# Changing a nanobody against an alphaproteobacterial oxidoreductase

The target is an oxidoreductase from Alphaproteobacteria: MVDHLRQADDAVLINVTSGLAFVPMPKAATYSATKAAIHSYTVSLRKLLADQVEVIELAPPGVQTELTPGQSHREGYMPLYDFITESMAQFAQDPTPEEVLVENVKPLRHAEKDGSFDQKLEMIASR

The starting nanobody, numbered sequentially along its chain: QVQLQESGGGLVQAGGSLRLSCAASGNISYYFYDGWYRQAPGKEREFVASIFLNVPPAYADSVKGRFTISRDNAKNTVYLQMNSLKPEDTAVYYCAVVPFDGGGYYGFYLYWGQGTQVTVSS

All structures and outcomes here are computed, and none has been tested in the laboratory.

## Tyrosine 105 to proline

Proline at position 105, in the binder's CDR3 loop, is computed to be favorable, and this variant becomes the working design. The tyrosine only grazes target Val16, Lys35 and Ile38, and proline makes no lasting contact. Contacts do not explain the gain, though proline may stiffen the loop in a useful shape.

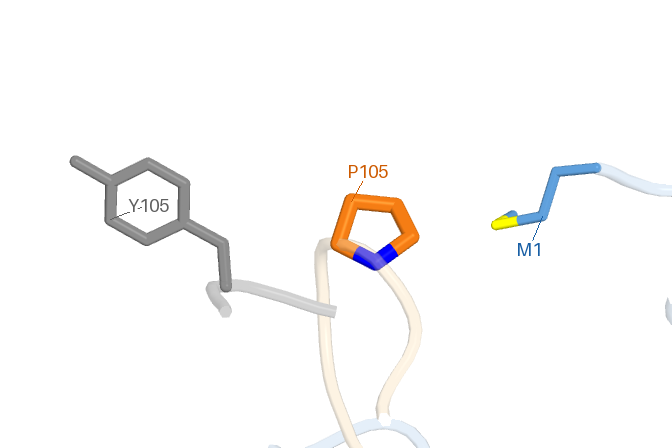
Tyrosine 105 to proline with target Met1, the old binder overlaid on the new pose (old side chain gray, new orange, target blue). Dashes in these pictures mark polar contacts in a single prediction; the text goes by what most predictions agree on, which may be fewer bonds.

## Glycine 107 to tryptophan and tyrosine 111 to glycine

With these two CDR3 changes, predicted affinity decreases sharply, and neither is kept. Gly107 lies lightly against target Ile14, Asn15 and Val16, while binder Tyr111 rests on target Ala11. The variant cannot be placed reliably on the target. Tryptophan may crowd the strand, or glycine may remove needed support at 111.

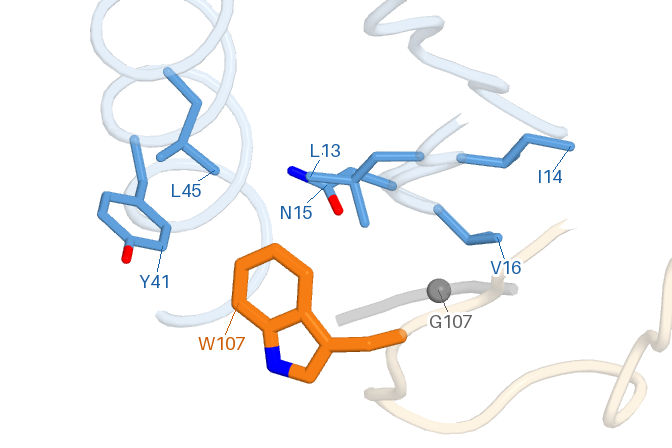
Glycine 107 to tryptophan, with target Leu13 through Val16.

## Tyrosine 106 to lysine and leucine 110 to isoleucine

This CDR3 pair is predicted to be severely damaging and is dropped. Binder Tyr106 and Leu110 form backbone hydrogen bonds with target Val16 and Val12, respectively. The tyrosine also lies against target Ile38 and Tyr41, and the leucine against Ile14, Met88 and Phe91. No dependable binding arrangement emerges for the variant, so disturbed packing at either site could be responsible.

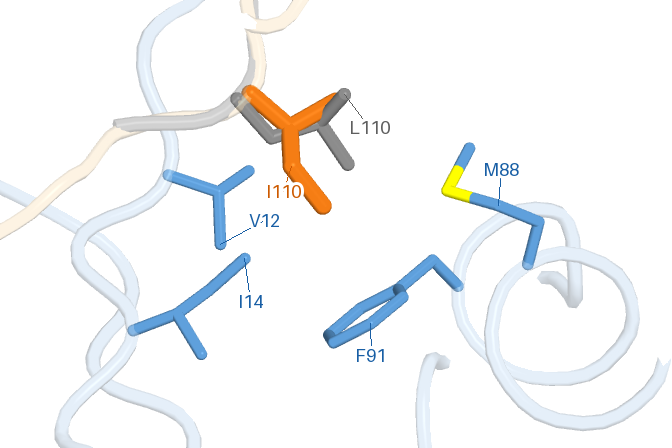
Leucine 110 to isoleucine, overlaid on the earlier pose, with target Val12, Ile14, Met88 and Phe91.

## Phenylalanine 52 to isoleucine and valine 55 to tyrosine

Predicted affinity increases with these CDR2 changes, and both enter the working design. Phe52 contacts target Leu80 and Ile84, whereas Ile52 contacts Tyr81 and Ile84. Binder Tyr55, like the valine before it, rests on target Tyr81.

The nanobody also shifts. Its Leu53 reaches target Leu80, while its Tyr33, Tyr37 and Ala58 lose contact with target Ile84, Met88 and Tyr81, respectively. The new arrangement may fit this hydrophobic helix better, but neither change can be credited alone.

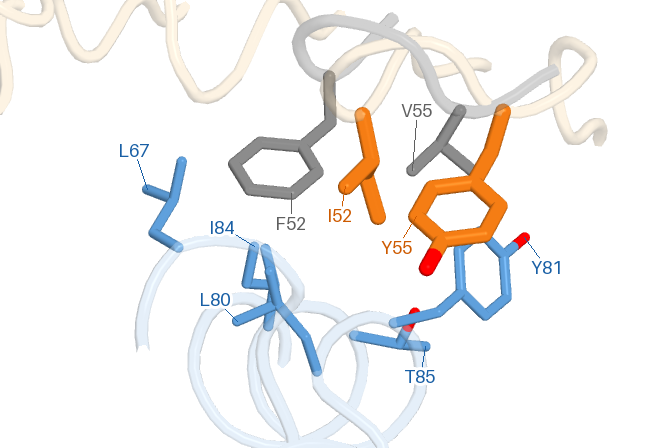
Phenylalanine 52 to isoleucine and valine 55 to tyrosine, with target Leu80, Tyr81 and Ile84.

## Glycine 104 to leucine and phenylalanine 108 to isoleucine

Together, these CDR3 changes are computed to be unfavorable and are set aside. Gly104 brushes target Leu13, but leucine finds no stable partner. Binder Ile108 keeps the backbone hydrogen bond to target Ile14, while its packing moves from Val16 to Ile14. Losing either glycine's flexibility or the fit at 108 could account for the decline.

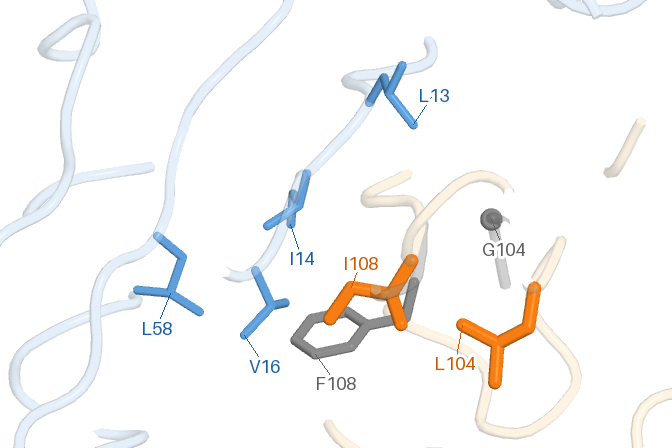
Glycine 104 to leucine and phenylalanine 108 to isoleucine, with target Leu13, Ile14 and Val16.

## Valine 98 to leucine and glycine 107 to glutamine

Leucine and glutamine at these CDR3 sites are predicted to be advantageous, and both are carried forward. Position 98 trades a faint contact with target Met88 for one with Ile14. Where glycine only skims the strand, Gln107 lies on target Leu13 and hydrogen bonds to Asn15, although binder Tyr106 loses target Tyr41. The new bond is a plausible source of the gain, but Leu98 may contribute.

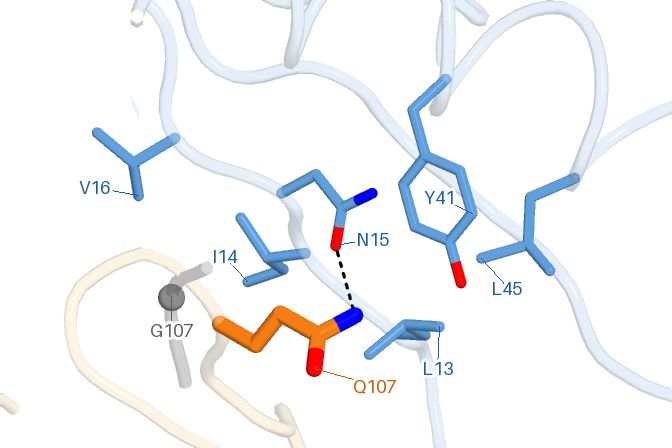
Glycine 107 to glutamine, with target Leu13, Asn15 and Tyr41.

## Tyrosine 106 to arginine

Arginine at 106 decreases predicted affinity, so tyrosine stays. The backbone bond to target Val16 and the contact with Ile38 survive, but packing against Asn15 disappears. A positive charge may also be poorly suited to a site near target Lys35.

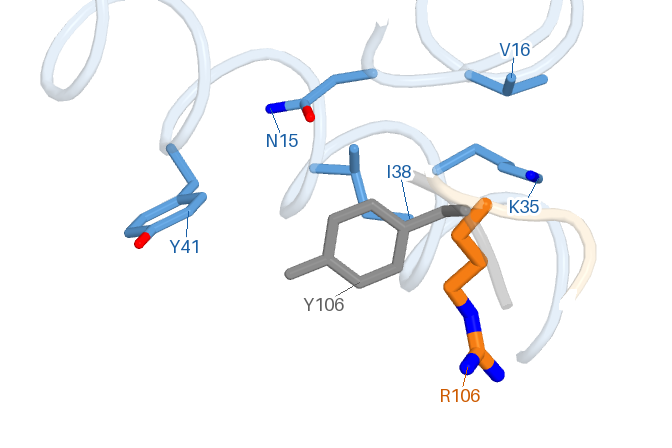
Tyrosine 106 to arginine, with target Asn15, Val16, Lys35 and Ile38.

## Isoleucine 52 to leucine and tyrosine 109 to arginine

This variant, changed in CDR2 and CDR3, is computed to be strongly unfavorable and is discarded. The binder moves, taking position 52 from target Tyr81, Ile84 and Thr85 to Leu80 and Phe83. Arg109 keeps the tyrosine's contact with target Leu13. However, binder Tyr55 leaves target Tyr81, and framework Trp112 loses its backbone bond to target Asp10. The cost may come from this wider rearrangement.

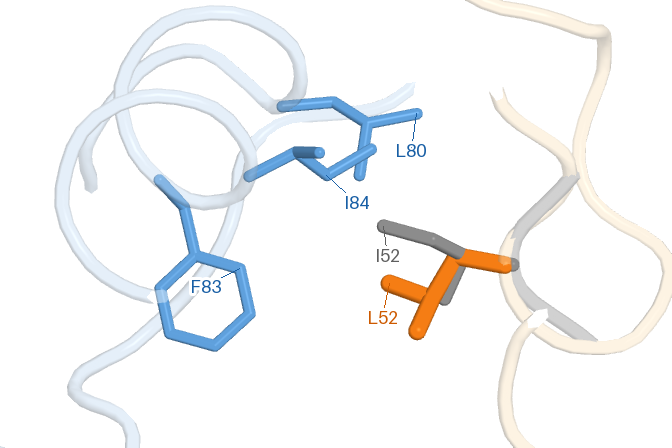
Isoleucine 52 to leucine, the old binder overlaid on the new pose, with target Leu80, Phe83 and Ile84.

## Leucine 110 to aspartate

Aspartate at 110 is predicted to be highly damaging, and leucine remains. Leu110 bonds to the backbone of target Val12 and nestles against Met88 and Phe91, whereas the variant has no trustworthy placement. Burying a charge among these nonpolar side chains probably strips away its water without supplying a partner.

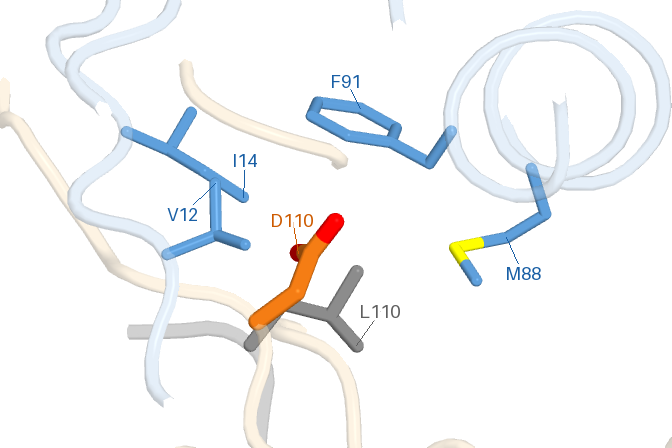
Leucine 110 to aspartate, overlaid on the earlier pose, with target Val12, Met88 and Phe91.

## Phenylalanine 108 to leucine and tyrosine 111 to phenylalanine

These CDR3 changes are predicted to be tolerated, but bring no gain and are not adopted. Leu108 preserves the backbone bond to target Ile14 and the contact with Val16, and adds packing against Ile14. Phe111 still covers target Ala11, and binder Tyr33 regains target Ile84. Both the ring at 108 and the hydroxyl at 111 appear dispensable.

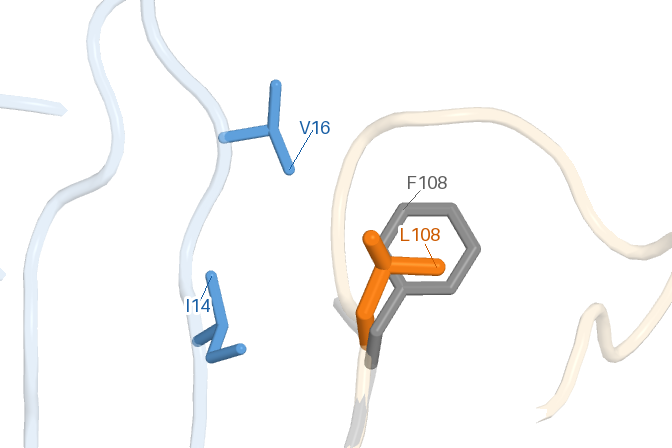
Phenylalanine 108 to leucine, with target Ile14 and Val16.

## Tyrosine 106 to aspartate and phenylalanine 108 to methionine

Predicted affinity is about the same with this pair, so the working design stands. Asp106 retains the backbone bond to target Val16 and the contact with Ile38, loses Asn15, and forms a salt bridge with Lys35. Met108 keeps phenylalanine's contacts and also packs against target Ile14. The salt bridge may offset the loss of the tyrosine ring.

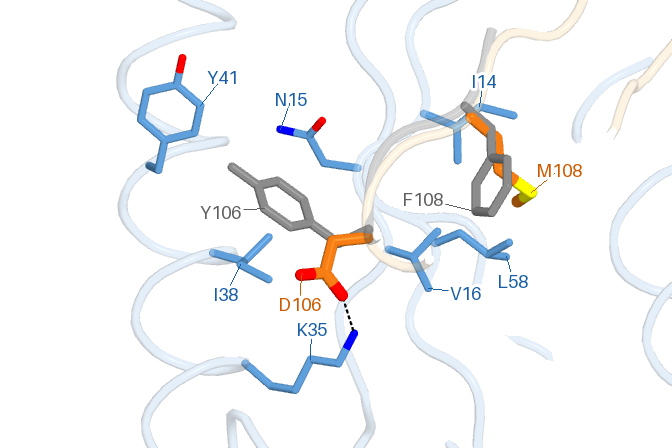
Tyrosine 106 to aspartate and phenylalanine 108 to methionine, with target Ile14, Val16, Lys35 and Ile38.

## Phenylalanine 32 to leucine and phenylalanine 108 to lysine

Replacing these two phenylalanines is computed to be neutral, and neither change is retained. In CDR1, either residue at 32 only grazes target Ile84. Lys108 gives up packing against target Val16 but holds the backbone bond to Ile14, which suggests that the main chain matters more here than the side chain.

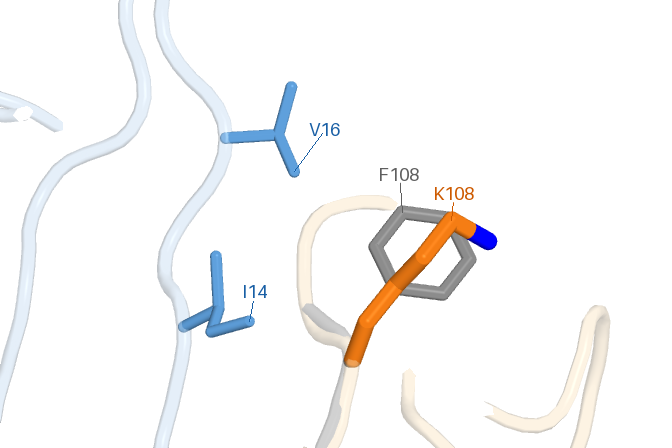
Phenylalanine 108 to lysine, with target Ile14 and Val16.

## Isoleucine 52 to valine and leucine 110 to isoleucine

With these two aliphatic changes, predicted affinity decreases greatly, and the variant is dropped. The shorter Val52 holds target Tyr81 and Ile84 but loses Thr85. Ile110 keeps leucine's contacts and adds target Ile14. Elsewhere, binder Tyr33 and Phe108 gain packing with target Ile84 and Ile14, while binder Tyr106 loses target Asn15. This pair alone cannot show which change is costly.

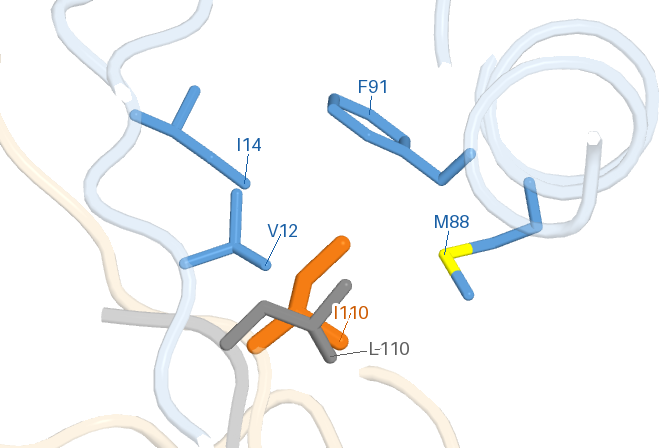
Leucine 110 to isoleucine, with target Val12, Ile14, Met88 and Phe91.

## Isoleucine 52 to leucine

On its own, leucine at 52 is predicted to be tolerated without benefit, so isoleucine stays. It keeps target Tyr81 and Ile84 and loses Thr85. In possible compensation, binder Phe32 and Tyr33 settle against target Ile84, and framework Tyr37 against target Met88. The earlier loss with Leu52 and Arg109 therefore points to the arginine, or to the combination.

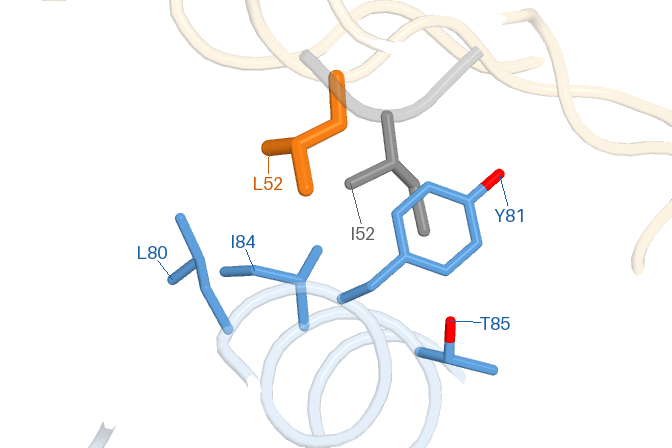
Isoleucine 52 to leucine, with target Tyr81, Ile84 and Thr85.

## Glutamine 107 to leucine

Leucine at 107 is computed to be very unfavorable and is not kept. It still contacts target Leu13, but its side chain cannot hydrogen bond to Asn15, and binder Tyr106 also loses that asparagine. This single change supports the idea that glutamine's polar amide matters.

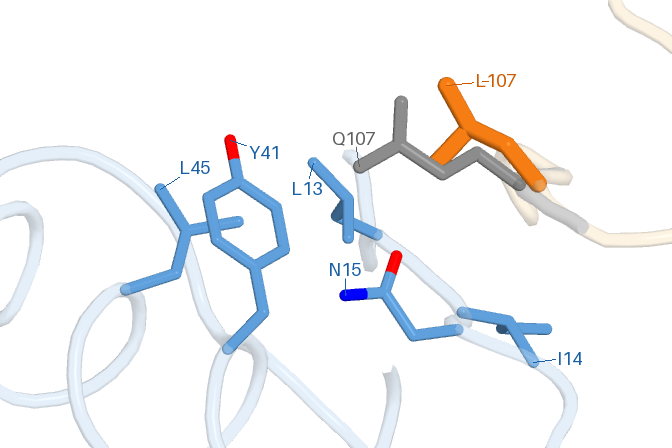
Glutamine 107 to leucine, with target Leu13, Ile14 and Asn15.

## Leucine 110 to isoleucine

Isoleucine at 110 alone is predicted to be severely damaging, so the working design keeps leucine. The backbone bond to target Val12 and the contacts with Met88 and Phe91 persist. Binder Ile110 and Phe108 both gain packing with target Ile14, while binder Tyr106 loses target Asn15. Isoleucine branches closer to the backbone and may distort CDR3's fit along the strand. That could also explain both earlier variants containing it.

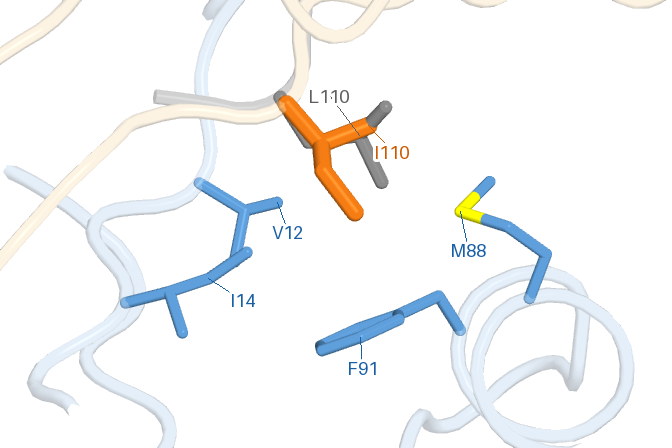
Leucine 110 to isoleucine, with target Val12, Ile14, Met88 and Phe91.

## Tyrosine 111 to methionine

Predicted affinity decreases steeply with methionine at 111, and tyrosine is retained. Both rest on target Ala11, so the local contacts do not explain the loss, though binder Tyr106 again parts from target Asn15. Since the variant with Phe111 is tolerated, an aromatic ring may help hold CDR3 in place.

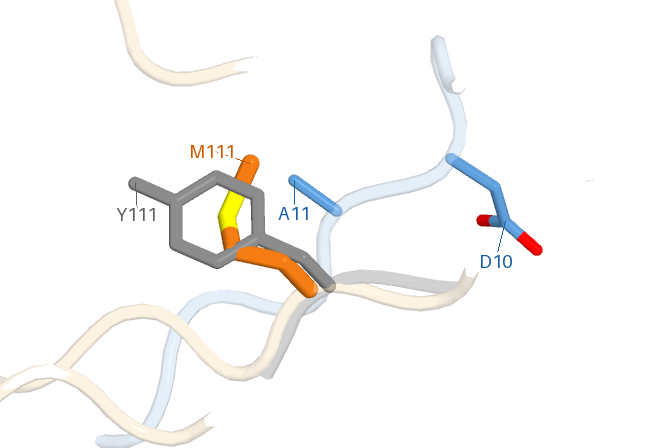
Tyrosine 111 to methionine, with target Asp10 and Ala11.

## Isoleucine 52 to methionine and tyrosine 55 to tryptophan

This CDR2 pair is computed to be unfavorable and is left out. Met52 contacts target Tyr81 and Ile84 but loses Thr85, and Trp55 stays on target Tyr81. Binder Phe32 and Tyr33 gain target Ile84, and binder Tyr37 gains target Met88. The tolerated Leu52 variant shows the same pattern, so the cause may lie instead in methionine's flexibility or tryptophan's bulk.

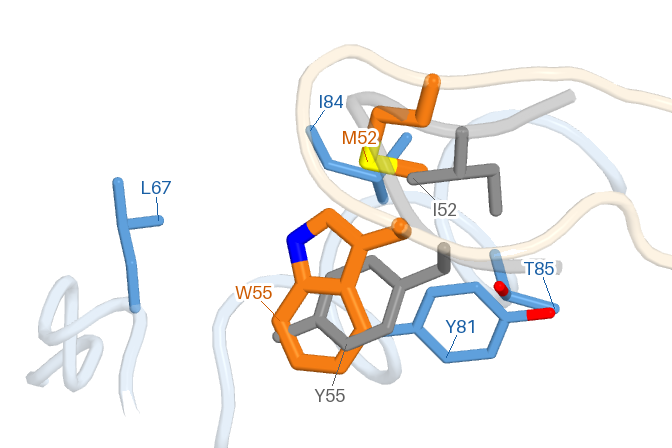
Isoleucine 52 to methionine and tyrosine 55 to tryptophan, with target Tyr81, Ile84 and Thr85.

## The final design

The best design carries phenylalanine 52 to isoleucine, valine 55 to tyrosine, valine 98 to leucine, tyrosine 105 to proline and glycine 107 to glutamine. It is computed to be far more favorable than the start, and its interface is modelled with confidence.

Its sequence: QVQLQESGGGLVQAGGSLRLSCAASGNISYYFYDGWYRQAPGKEREFVASIILNYPPAYADSVKGRFTISRDNAKNTVYLQMNSLKPEDTAVYYCAVLPFDGGGPYQFYLYWGQGTQVTVSS

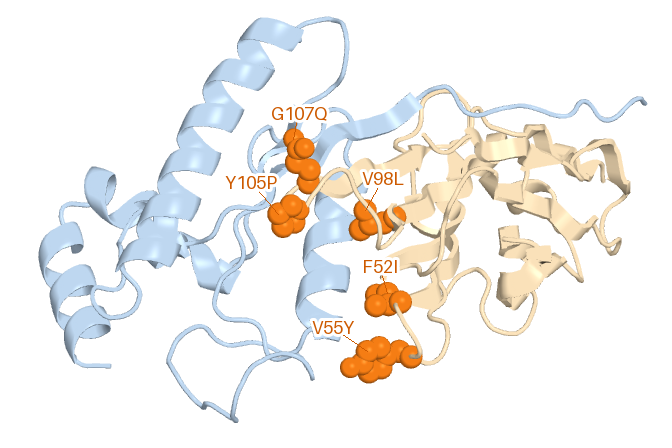
The final complex, with the target pale blue, the binder pale orange and the changed side chains as orange spheres.

## What this target wants from a binder

The predictions favor a CDR3 that pairs with the target's strand, through backbone bonds from binder positions 106, 108, 110 and framework 112 to target Val16, Ile14, Val12 and Asp10. Along it, they favor leucine at 110 against target Met88 and Phe91, glutamine at 107 for target Asn15, and an aromatic ring at 111. Position 106 suits tyrosine, or aspartate when paired with Met108. Position 108 is more permissive, and proline helps at 105.

Against the target helix bearing Leu80, Tyr81 and Ile84, the predictions favor a hydrophobic CDR2 with isoleucine or leucine at 52, leucine at 53 and tyrosine at 55.

In the binder, they argue against aspartate or isoleucine at 110, leucine at 107, methionine at 111 and a positive charge at 106, and less certainly against arginine at 109.